Interviewer: A tryptophan sits amid the strands of this site on a bacterial AtuA-like ferredoxin-fold domain-containing protein, and we have a 90-residue minibinder to set against it.

The target is: MKIRLAEIAQARSGDKGDASDISLFAPTPELYDLFRREVTPERVKAHFGSWCRGPVHRWEVPGMRALKFVLEQALGGGAPSSLRLDNLGKSMASALLRMELDVPQELLEGVPRLRPPRS

The starting binder is: QPPPEIRVRLRSSEVDEATGIRVNRFDVYIDGELQRRGTMRIEPTGSAVVSLADPDPAFLTGRPLTIDEMQAVLHRVIRPPGEPPDDIDQ

A model of the two together, with the target as the first chain:
């Protein structure tokens, strides 16, 4: 089942120097394990495309069911001046949450949707 | 609502010479109170796992954290490779 992260997960972002950091929080341990397998540094790098010129690093924080990403030379923390004319998105976290995953239906059982599914 | 005040105190940092793995142990204070005791295990490749536990496992004195508090903690604890740690209070 194709699900946007925004439907089932929360994220927050911040900036530190030239880097942008994003924490992605899973609502269950099973979805955390899915996120750990699917939301890789490579996939995050591809998702942000030209908005992220540097590497993406990832930390696993299982006690919070969280994956912490640091995006170097990213729009929110170090975007090139040419990209500032496009107006930065509302947040890097919101941009990450637009990623779609293919989620097995059994992992969605009992999980509240944070956004309505598309009709 | 005002942002939480996060302070991190590094308790130890040790490197296993044979593997190159670094283990940092630290305490996390939120609004002046010890709320979490943490360990960061950092592999030579830069991969890391962060573990945060209740500072008193017998009495579970740490409180639940909001998502915003969790982000603030992770923002302070996790640094890009090659950057110095944030100013850490004792």
């Amino acid at each position: 089942m194709k699900i946007r992260l925004a439907e089932i997960a929360q994220a927050r972002s911040g900036d530190k120097g030239d880097a942008s950091d994003i924490s992605l929080f899973a609502p269950t341990p099973e979805l955390y394990d899915l996120f750990r397998r699917e939301v890789t540094p490579e996939r995050v790098k591809a998702h942000f495309g030209s908005w992220c010129r540097g590497p993406v690093h990832r930390w696993e924080v299982p006690g919070m069911r969280a994956l912490k990403f640091v995006l170097e030379q990213a729009l929110g923390g170090g975007a090139p001046s040419s990209l500032r004319l496009d107006n930065l998105g509302k947040s890097m976290a919101s941009a990450l949450l637009r990623m779609e995953l293919d989620v097995p239906q059994e992992l969605l059982e009992g999980v509240p949707r944070l956004r309505p599914p598309r009709s | 609502q005002p942002p939480p005040e996060i302070r991190v105190r590094l308790r130890s940092s040790e490197v296993d010479e044979a593997t190159g793995i670094r283990v940092n142990r630290f305490d996390v204070y939120i609004d002046g109170e010890l709320q979490r005791r943490g360990t960061m295990r950092i592999e030579p490749t830069g991969s890391a796992v962060v573990s945060l536990a209740d500072p008193d496992p017998a009495f579970l004195t740490g409180r639940p954290l909001t998502i915003d508090e969790m982000q603030a903690v992770l923002h302070r604890v996790i640094r890009p490779p090659g950057e110095p740690p944030d100013d850490i209070d004792q």

What kind of evidence do we have?

Designer: All structures and binding outcomes here are computed, and none is measured.

Interviewer: The first candidate changes binder aspartate 68 to tyrosine and leucine 74 to lysine, both in the helix. Asp68 forms a salt bridge with target Arg12, while Leu74 rests against target Val61, Met64 and Lys68. Would this be a poorer binder?

Designer: Yes, a far poorer one is predicted, with no reliable placement. Losing a salt bridge and putting charge into a greasy contact could both hurt.

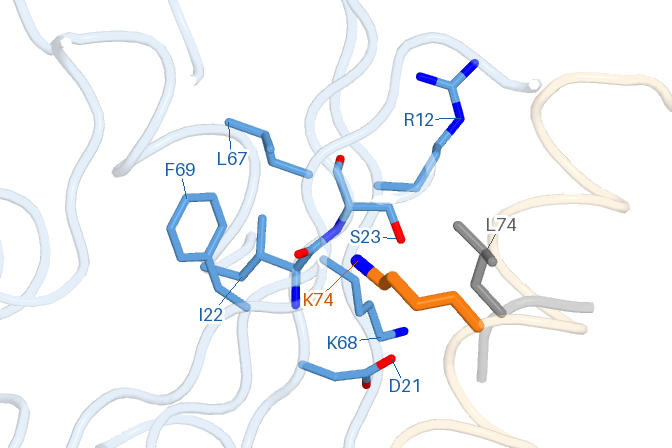
Leucine 74 to lysine, overlaid on the earlier pose near target Asp21, Ser23 and Lys68, with the old side chain gray, the new orange and target residues blue. Here and below, any dashes link polar atoms that lie close in one sampled model; the text goes by what most predictions agree on, which may be fewer bonds.

Interviewer: Take leucine 74 to glutamate with proline 81 to tyrosine. That loop proline lies against target His57 and Trp59. Would binding get stronger?

Designer: No, it is predicted to weaken sharply, and the pose is uncertain. Glutamate might seem to suit target Lys68, but burying its charge beside valine and methionine is probably costly.

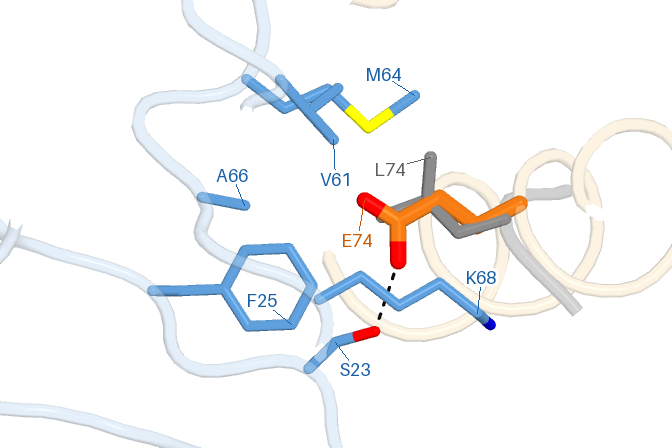
Leucine 74 to glutamate, near target Val61, Met64 and Lys68.

Interviewer: Now alanine 48 to serine with leucine 74 to valine. The loop alanine touches target Trp59 and shares a backbone hydrogen bond with target Glu60. Is this an improvement?

Designer: No, it's a large predicted step backward, without a dependable pose. Valine is hydrophobic, but its shorter reach and poorer fit to helices may matter, as may the serine.

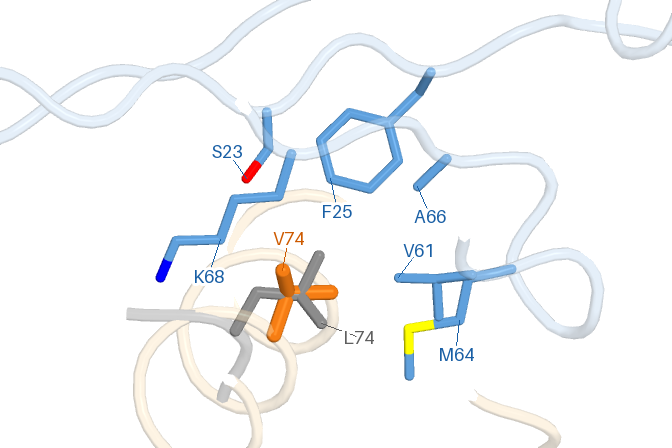
Leucine 74 to valine, near target Phe25, Val61 and Met64.

Interviewer: Suppose we have leucine 65 to tyrosine, isoleucine 67 to glutamate and proline 81 to tyrosine. The loop leucine grazes target Met64, and the helical isoleucine leans on target Arg12 and Phe25. A poorer binder?

Designer: Yes, poorer in the prediction, and not confidently placed. Glutamate may cover the target's phenylalanine badly, though any of the mutations could be responsible.

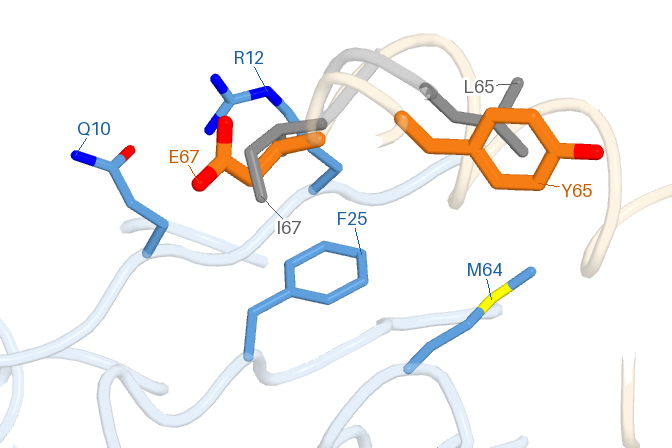
Isoleucine 67 to glutamate and leucine 65 to tyrosine, near target Arg12, Phe25 and Met64.

Interviewer: What about leucine 74 to tyrosine with histidine 75 to tyrosine? The helical histidine touches target Lys16 and hydrogen-bonds to target Asp21. Would binding strengthen?

Designer: No, predicted binding weakens greatly. No clear pose emerges, but two bulky neighboring rings might keep the helix from settling onto the strands.

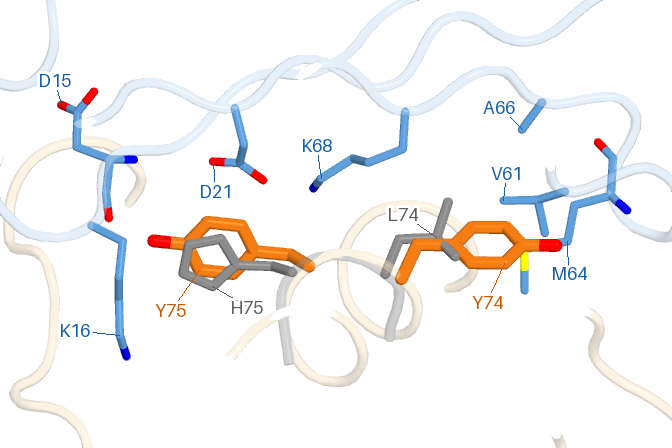
Leucine 74 and histidine 75 to tyrosine, overlaid on the earlier pose near target Lys16, Asp21 and Met64.

Interviewer: Consider isoleucine 67 to glutamate, leucine 74 to phenylalanine and arginine 79 to lysine. The loop arginine holds its positive charge near target Lys16. Does this beat the running best?

Designer: No, it's computed to be far worse, with unreliable contacts. Phenylalanine may have an unsuitable shape, glutamate removes hydrophobic surface, and lysine keeps the like charge. The starting design remains the running best.

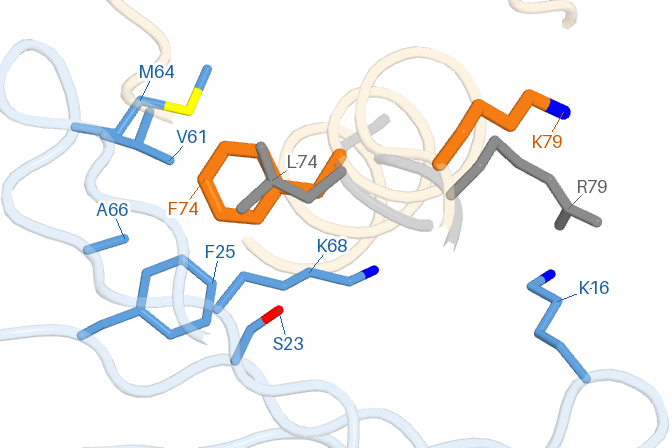
Leucine 74 to phenylalanine and arginine 79 to lysine, near target Lys16, Phe25 and Met64.

Interviewer: Suppose it carries valine 15 to phenylalanine and aspartate 54 to glutamate. Both sit in strands, without lasting target contact. Would it bind more poorly?

Designer: No, it's predicted to bind far better, and both mutations carry forward. Neither new residue steadily touches the target. Elsewhere, binder Val73 meets target Met64, and the backbones of binder Leu74 and Ile78 hydrogen-bond to target Lys68, while some contacts with target Glu60, Pro62 and Met64 disappear. The effect may be indirect, and the contacts don't explain how it arises.

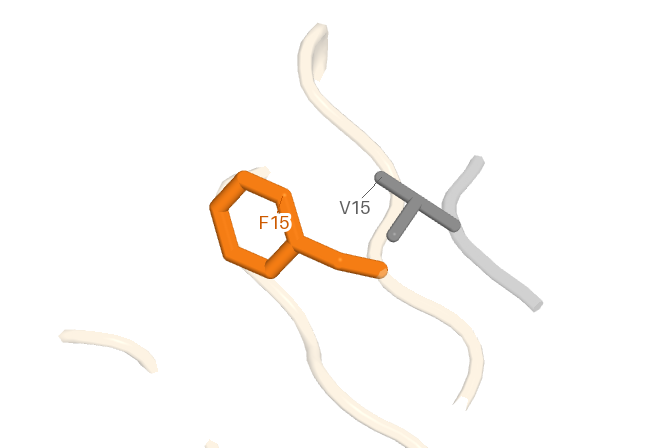
Valine 15 to phenylalanine, with the old binder overlaid on the new pose and no target residue close enough to draw.

Interviewer: Next come aspartate 68 to glutamine, glutamine 71 to methionine and glutamate 83 to asparagine. Helical Gln71 touches target Arg12 and hydrogen-bonds to target Ser23, and the loop glutamate brushes target Lys16. Would binding get stronger?

Designer: No, it's expected to weaken greatly, with no trustworthy pose. Giving up both the salt bridge to Arg12 and the hydrogen bond to Ser23 is a plausible cause.

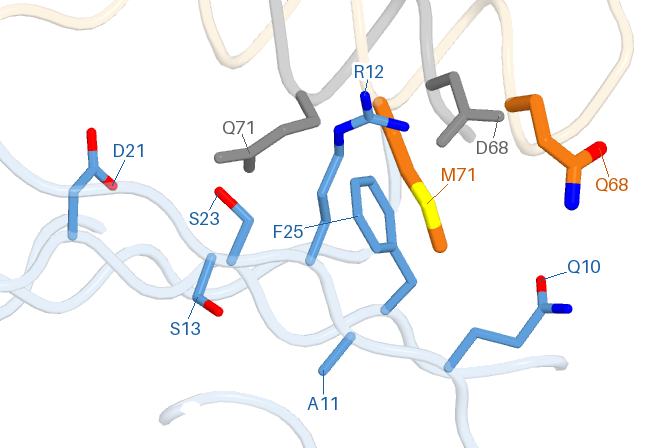
Glutamine 71 to methionine and aspartate 68 to glutamine, near target Arg12, Asp21 and Ser23.

Interviewer: Try alanine 48 to threonine, methionine 70 to lysine and leucine 74 to valine. The helical methionine sits against target Phe25 and Met64, and the leucine now reaches Phe25 too. An improvement?

Designer: No, a large predicted setback, and the placement is doubtful. Adding charge and shortening a side chain probably spoil coverage of the same hydrophobic patch.

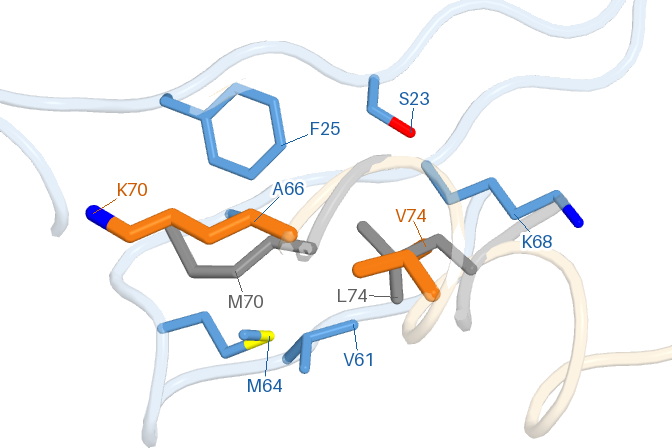
Leucine 74 to valine and methionine 70 to lysine, near target Phe25, Val61 and Met64.

Interviewer: Suppose we have isoleucine 42 to leucine, isoleucine 67 to glutamine and proline 81 to valine. Ile42, in a strand, skims target Trp59, Ile67 covers target Arg12 and Phe25, and Pro81 meets target His57. A poorer binder?

Designer: Yes, it's modelled as poorer. Binder Gln67 hydrogen-bonds to target Gln10 and Arg12 and still touches Phe25, but binder Val81 makes no lasting contact. Binder Val73 also loses target Met64, and Leu74 loses target Phe25 and Lys68. The new hydrogen bonds apparently don't repay those losses.

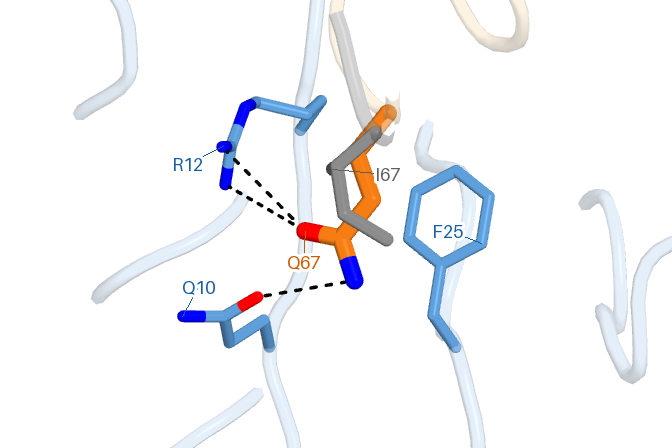
Isoleucine 67 to glutamine, near target Gln10, Arg12 and Phe25.

Interviewer: Take glutamine 71 to tryptophan and arginine 79 to glutamine, replacing the hydrogen-bond partner of target Ser23 and the charge near target Lys16. Would binding strengthen?

Designer: Yes, it's predicted to, making this the running best. The tryptophan spreads over target Arg12, Ser13, Gly14, Asp21 and Ser23. Binder Gln79 lightly touches target Lys16 and Trp59, and binder His75 gains a backbone hydrogen bond to that lysine. Broader packing, relief of repulsion or both may help.

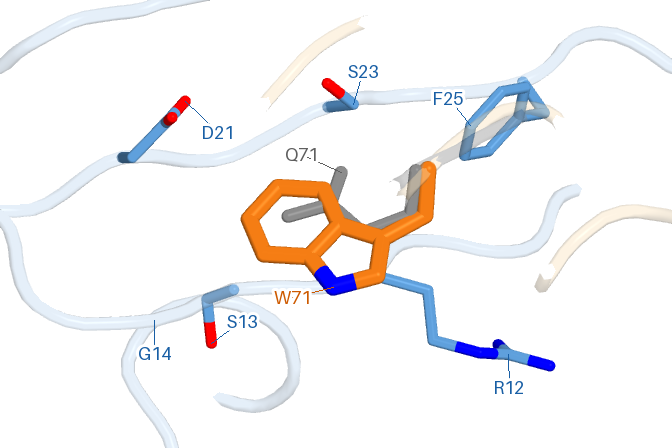
Glutamine 71 to tryptophan, near target Arg12, Ser13, Gly14, Asp21 and Ser23.

Interviewer: Now isoleucine 42 to valine and glutamine 79 to isoleucine. Both old residues graze target Trp59, and the glutamine also brushes target Lys16. Is this an improvement?

Designer: No, a large step backward in the prediction. Binder Ile79 rests on target Lys16, and Val42 has no stable contact. Binder Gly46 and Ala48 lose their backbone bonds to target Glu60, while Val50 gains one. That altered pairing may be the cost.

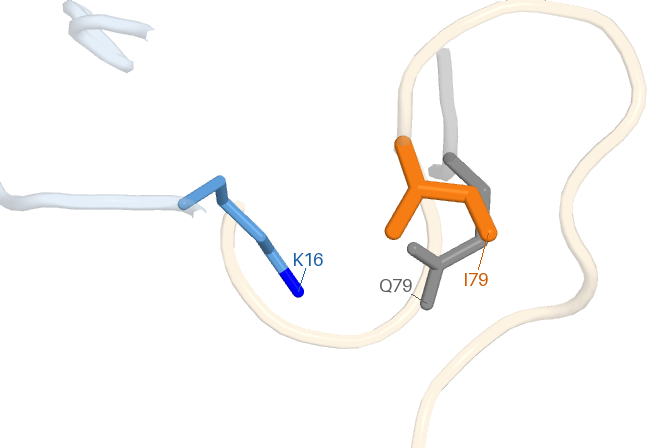
Glutamine 79 to isoleucine, beside target Lys16.

Interviewer: Suppose it carries alanine 48 to proline, valine 49 to asparagine and tryptophan 71 back to glutamine. The alanine bonds to the backbone of target Glu60, the loop valine now lacks a steady partner, and the tryptophan has that broad footprint. A poorer binder?

Designer: No, a better one is predicted, and it becomes the running best. Binder Pro48 makes no lasting contact, but Asn49 and Ser51 pair backbones with target Arg58, and binder Val50 moves onto target Pro41 and Glu60. Binder Gln71 regains its bond to target Ser23. Proline lacks a backbone hydrogen to donate, so it may encourage this shifted strand alignment, though no mutation is isolated.

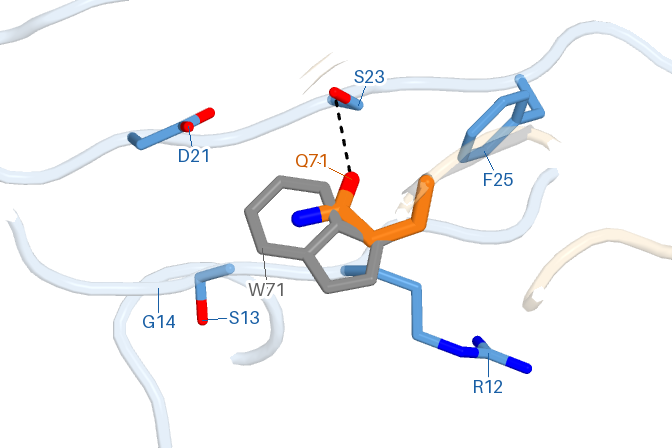
Tryptophan 71 to glutamine, near target Arg12, Asp21 and Ser23.

Interviewer: What about glutamate 54 to leucine and isoleucine 67 to tyrosine? The glutamate just reaches target Pro62, and the isoleucine still covers target Arg12 and Phe25. Would binding get stronger?

Designer: No, modelled binding weakens greatly. The tyrosine keeps those partners and adds target Gln10, while the leucine has no regular partner. Binder Asn49 loses its bond to target Arg58, and Val50 leaves target Pro41, suggesting that the strand alignment slips.

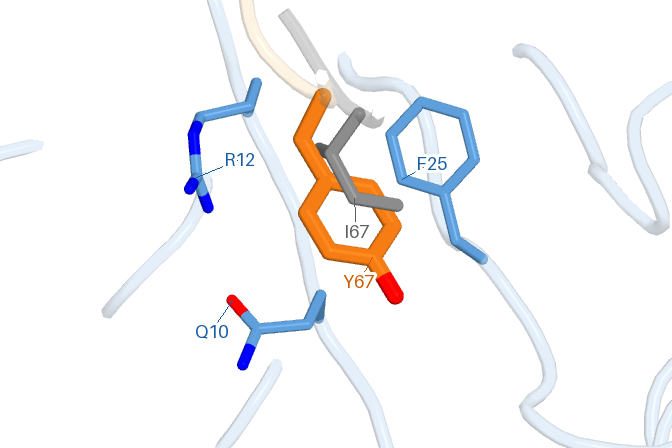
Isoleucine 67 to tyrosine, near target Gln10, Arg12 and Phe25.

Interviewer: Consider asparagine 49 to lysine and aspartate 86 to tyrosine. The asparagine pairs with target Arg58, and the loop aspartate forms a salt bridge with target Lys16. An improvement?

Designer: No, a large predicted decline. The new lysine lies against target Glu60, and the tyrosine finds no steady partner. Binder Ser47 now bonds to target Arg58, but Asn49 and Ser51 lose their backbone bonds to it. Both the changed pairing and the missing salt bridge could contribute.

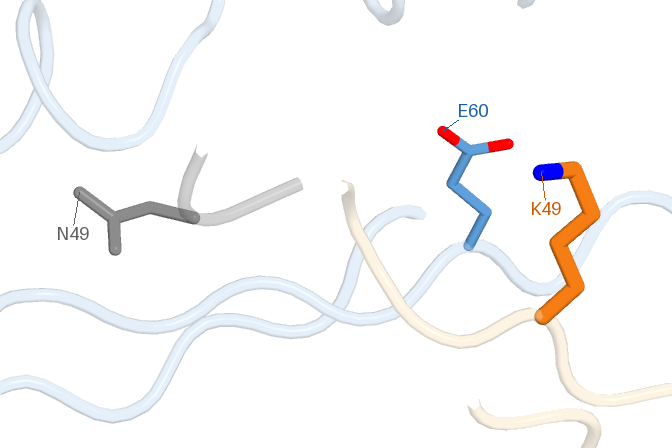
Asparagine 49 to lysine beside target Glu60, with the old binder overlaid on the new pose.

Interviewer: Suppose we have leucine 52 to valine and glutamate 83 to arginine. The strand leucine contacts target Glu60 and Pro62, and the glutamate now has no lasting partner. A poorer binder?

Designer: No, it's predicted to be about as good, so the running best stays. The arginine forms salt bridges with target Asp18 and Glu72, but the valine only skims the leucine's partners, and binder Pro55 loses target Met64. Gains and losses may cancel.

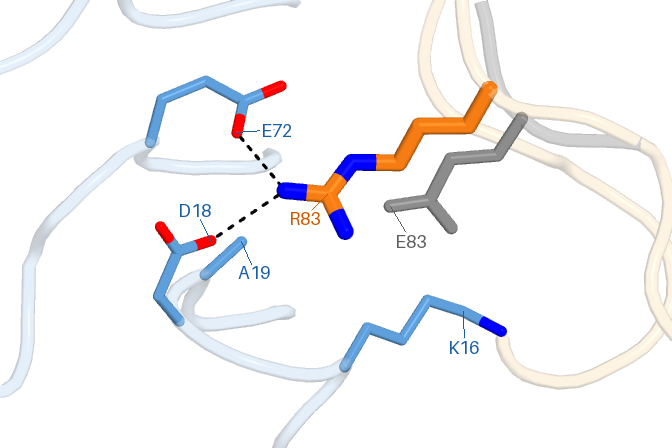
Glutamate 83 to arginine, near target Lys16, Asp18 and Glu72.

Interviewer: Take leucine 65 to isoleucine, leucine 74 to tyrosine and aspartate 86 to glutamate. Leu65 brushes target Met64, Leu74 sits among target Phe25, Val61 and Met64, and Asp86 pairs with target Lys16. Would binding strengthen?

Designer: No, it's predicted to weaken sharply, with no convincing pose. The other two mutations are conservative, so crowding by tyrosine is the likeliest explanation.

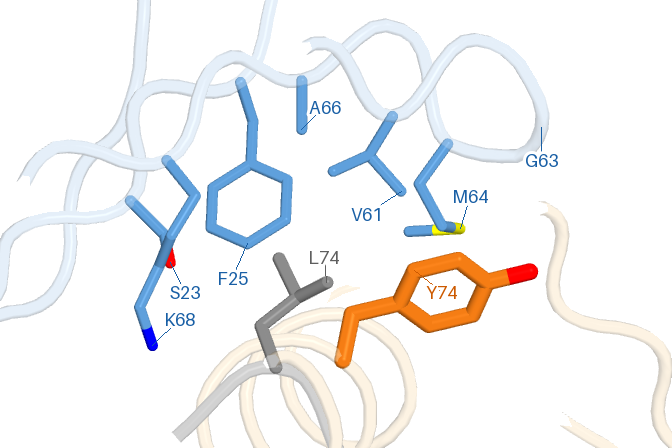
Leucine 74 to tyrosine, near target Phe25, Val61 and Met64.

Interviewer: Which design is best overall?

Designer: The one with valine 15 to phenylalanine, alanine 48 to proline, valine 49 to asparagine, aspartate 54 to glutamate and arginine 79 to glutamine. It's predicted to bind far better than the start, with a confidently modelled interface.

Its sequence is: QPPPEIRVRLRSSEFDEATGIRVNRFDVYIDGELQRRGTMRIEPTGSPNVSLAEPDPAFLTGRPLTIDEMQAVLHRVIQPPGEPPDDIDQ

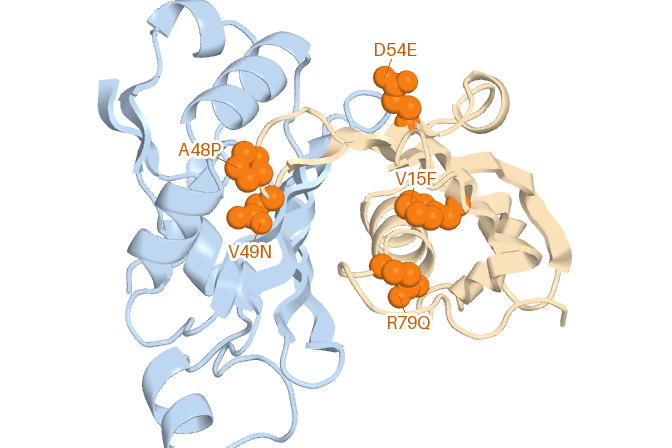
The whole final complex, with the target pale blue, the binder pale orange and side chains that differ from the start as orange spheres.

Interviewer: So what does this target want from a binder?

Designer: The predictions favor a hydrophobic helix face, with binder Ile67, Met70, Val73 and Leu74 covering the patch of target Phe25, Val61 and Met64. Keeping leucine at 74 looks safest: every charged, shorter or aromatic replacement fares far worse, though always alongside other mutations.

Beside that patch they favor polar partners: binder Asp68 for target Arg12, Gln71 for target Ser23, His75 for target Asp21 and Asp86 for target Lys16. Tryptophan also appears acceptable at binder position 71, and neutral glutamine may suit 79. In the binder's loop, nonpolar Ile78 and Pro81 cover target Trp59.

They also favor backbone pairing of binder Asn49, Ser51 and Ala53 with target Arg58 and Glu60. They argue against disturbing that alignment, placing charge on the hydrophobic patch, or trading its packing for extra hydrogen bonds.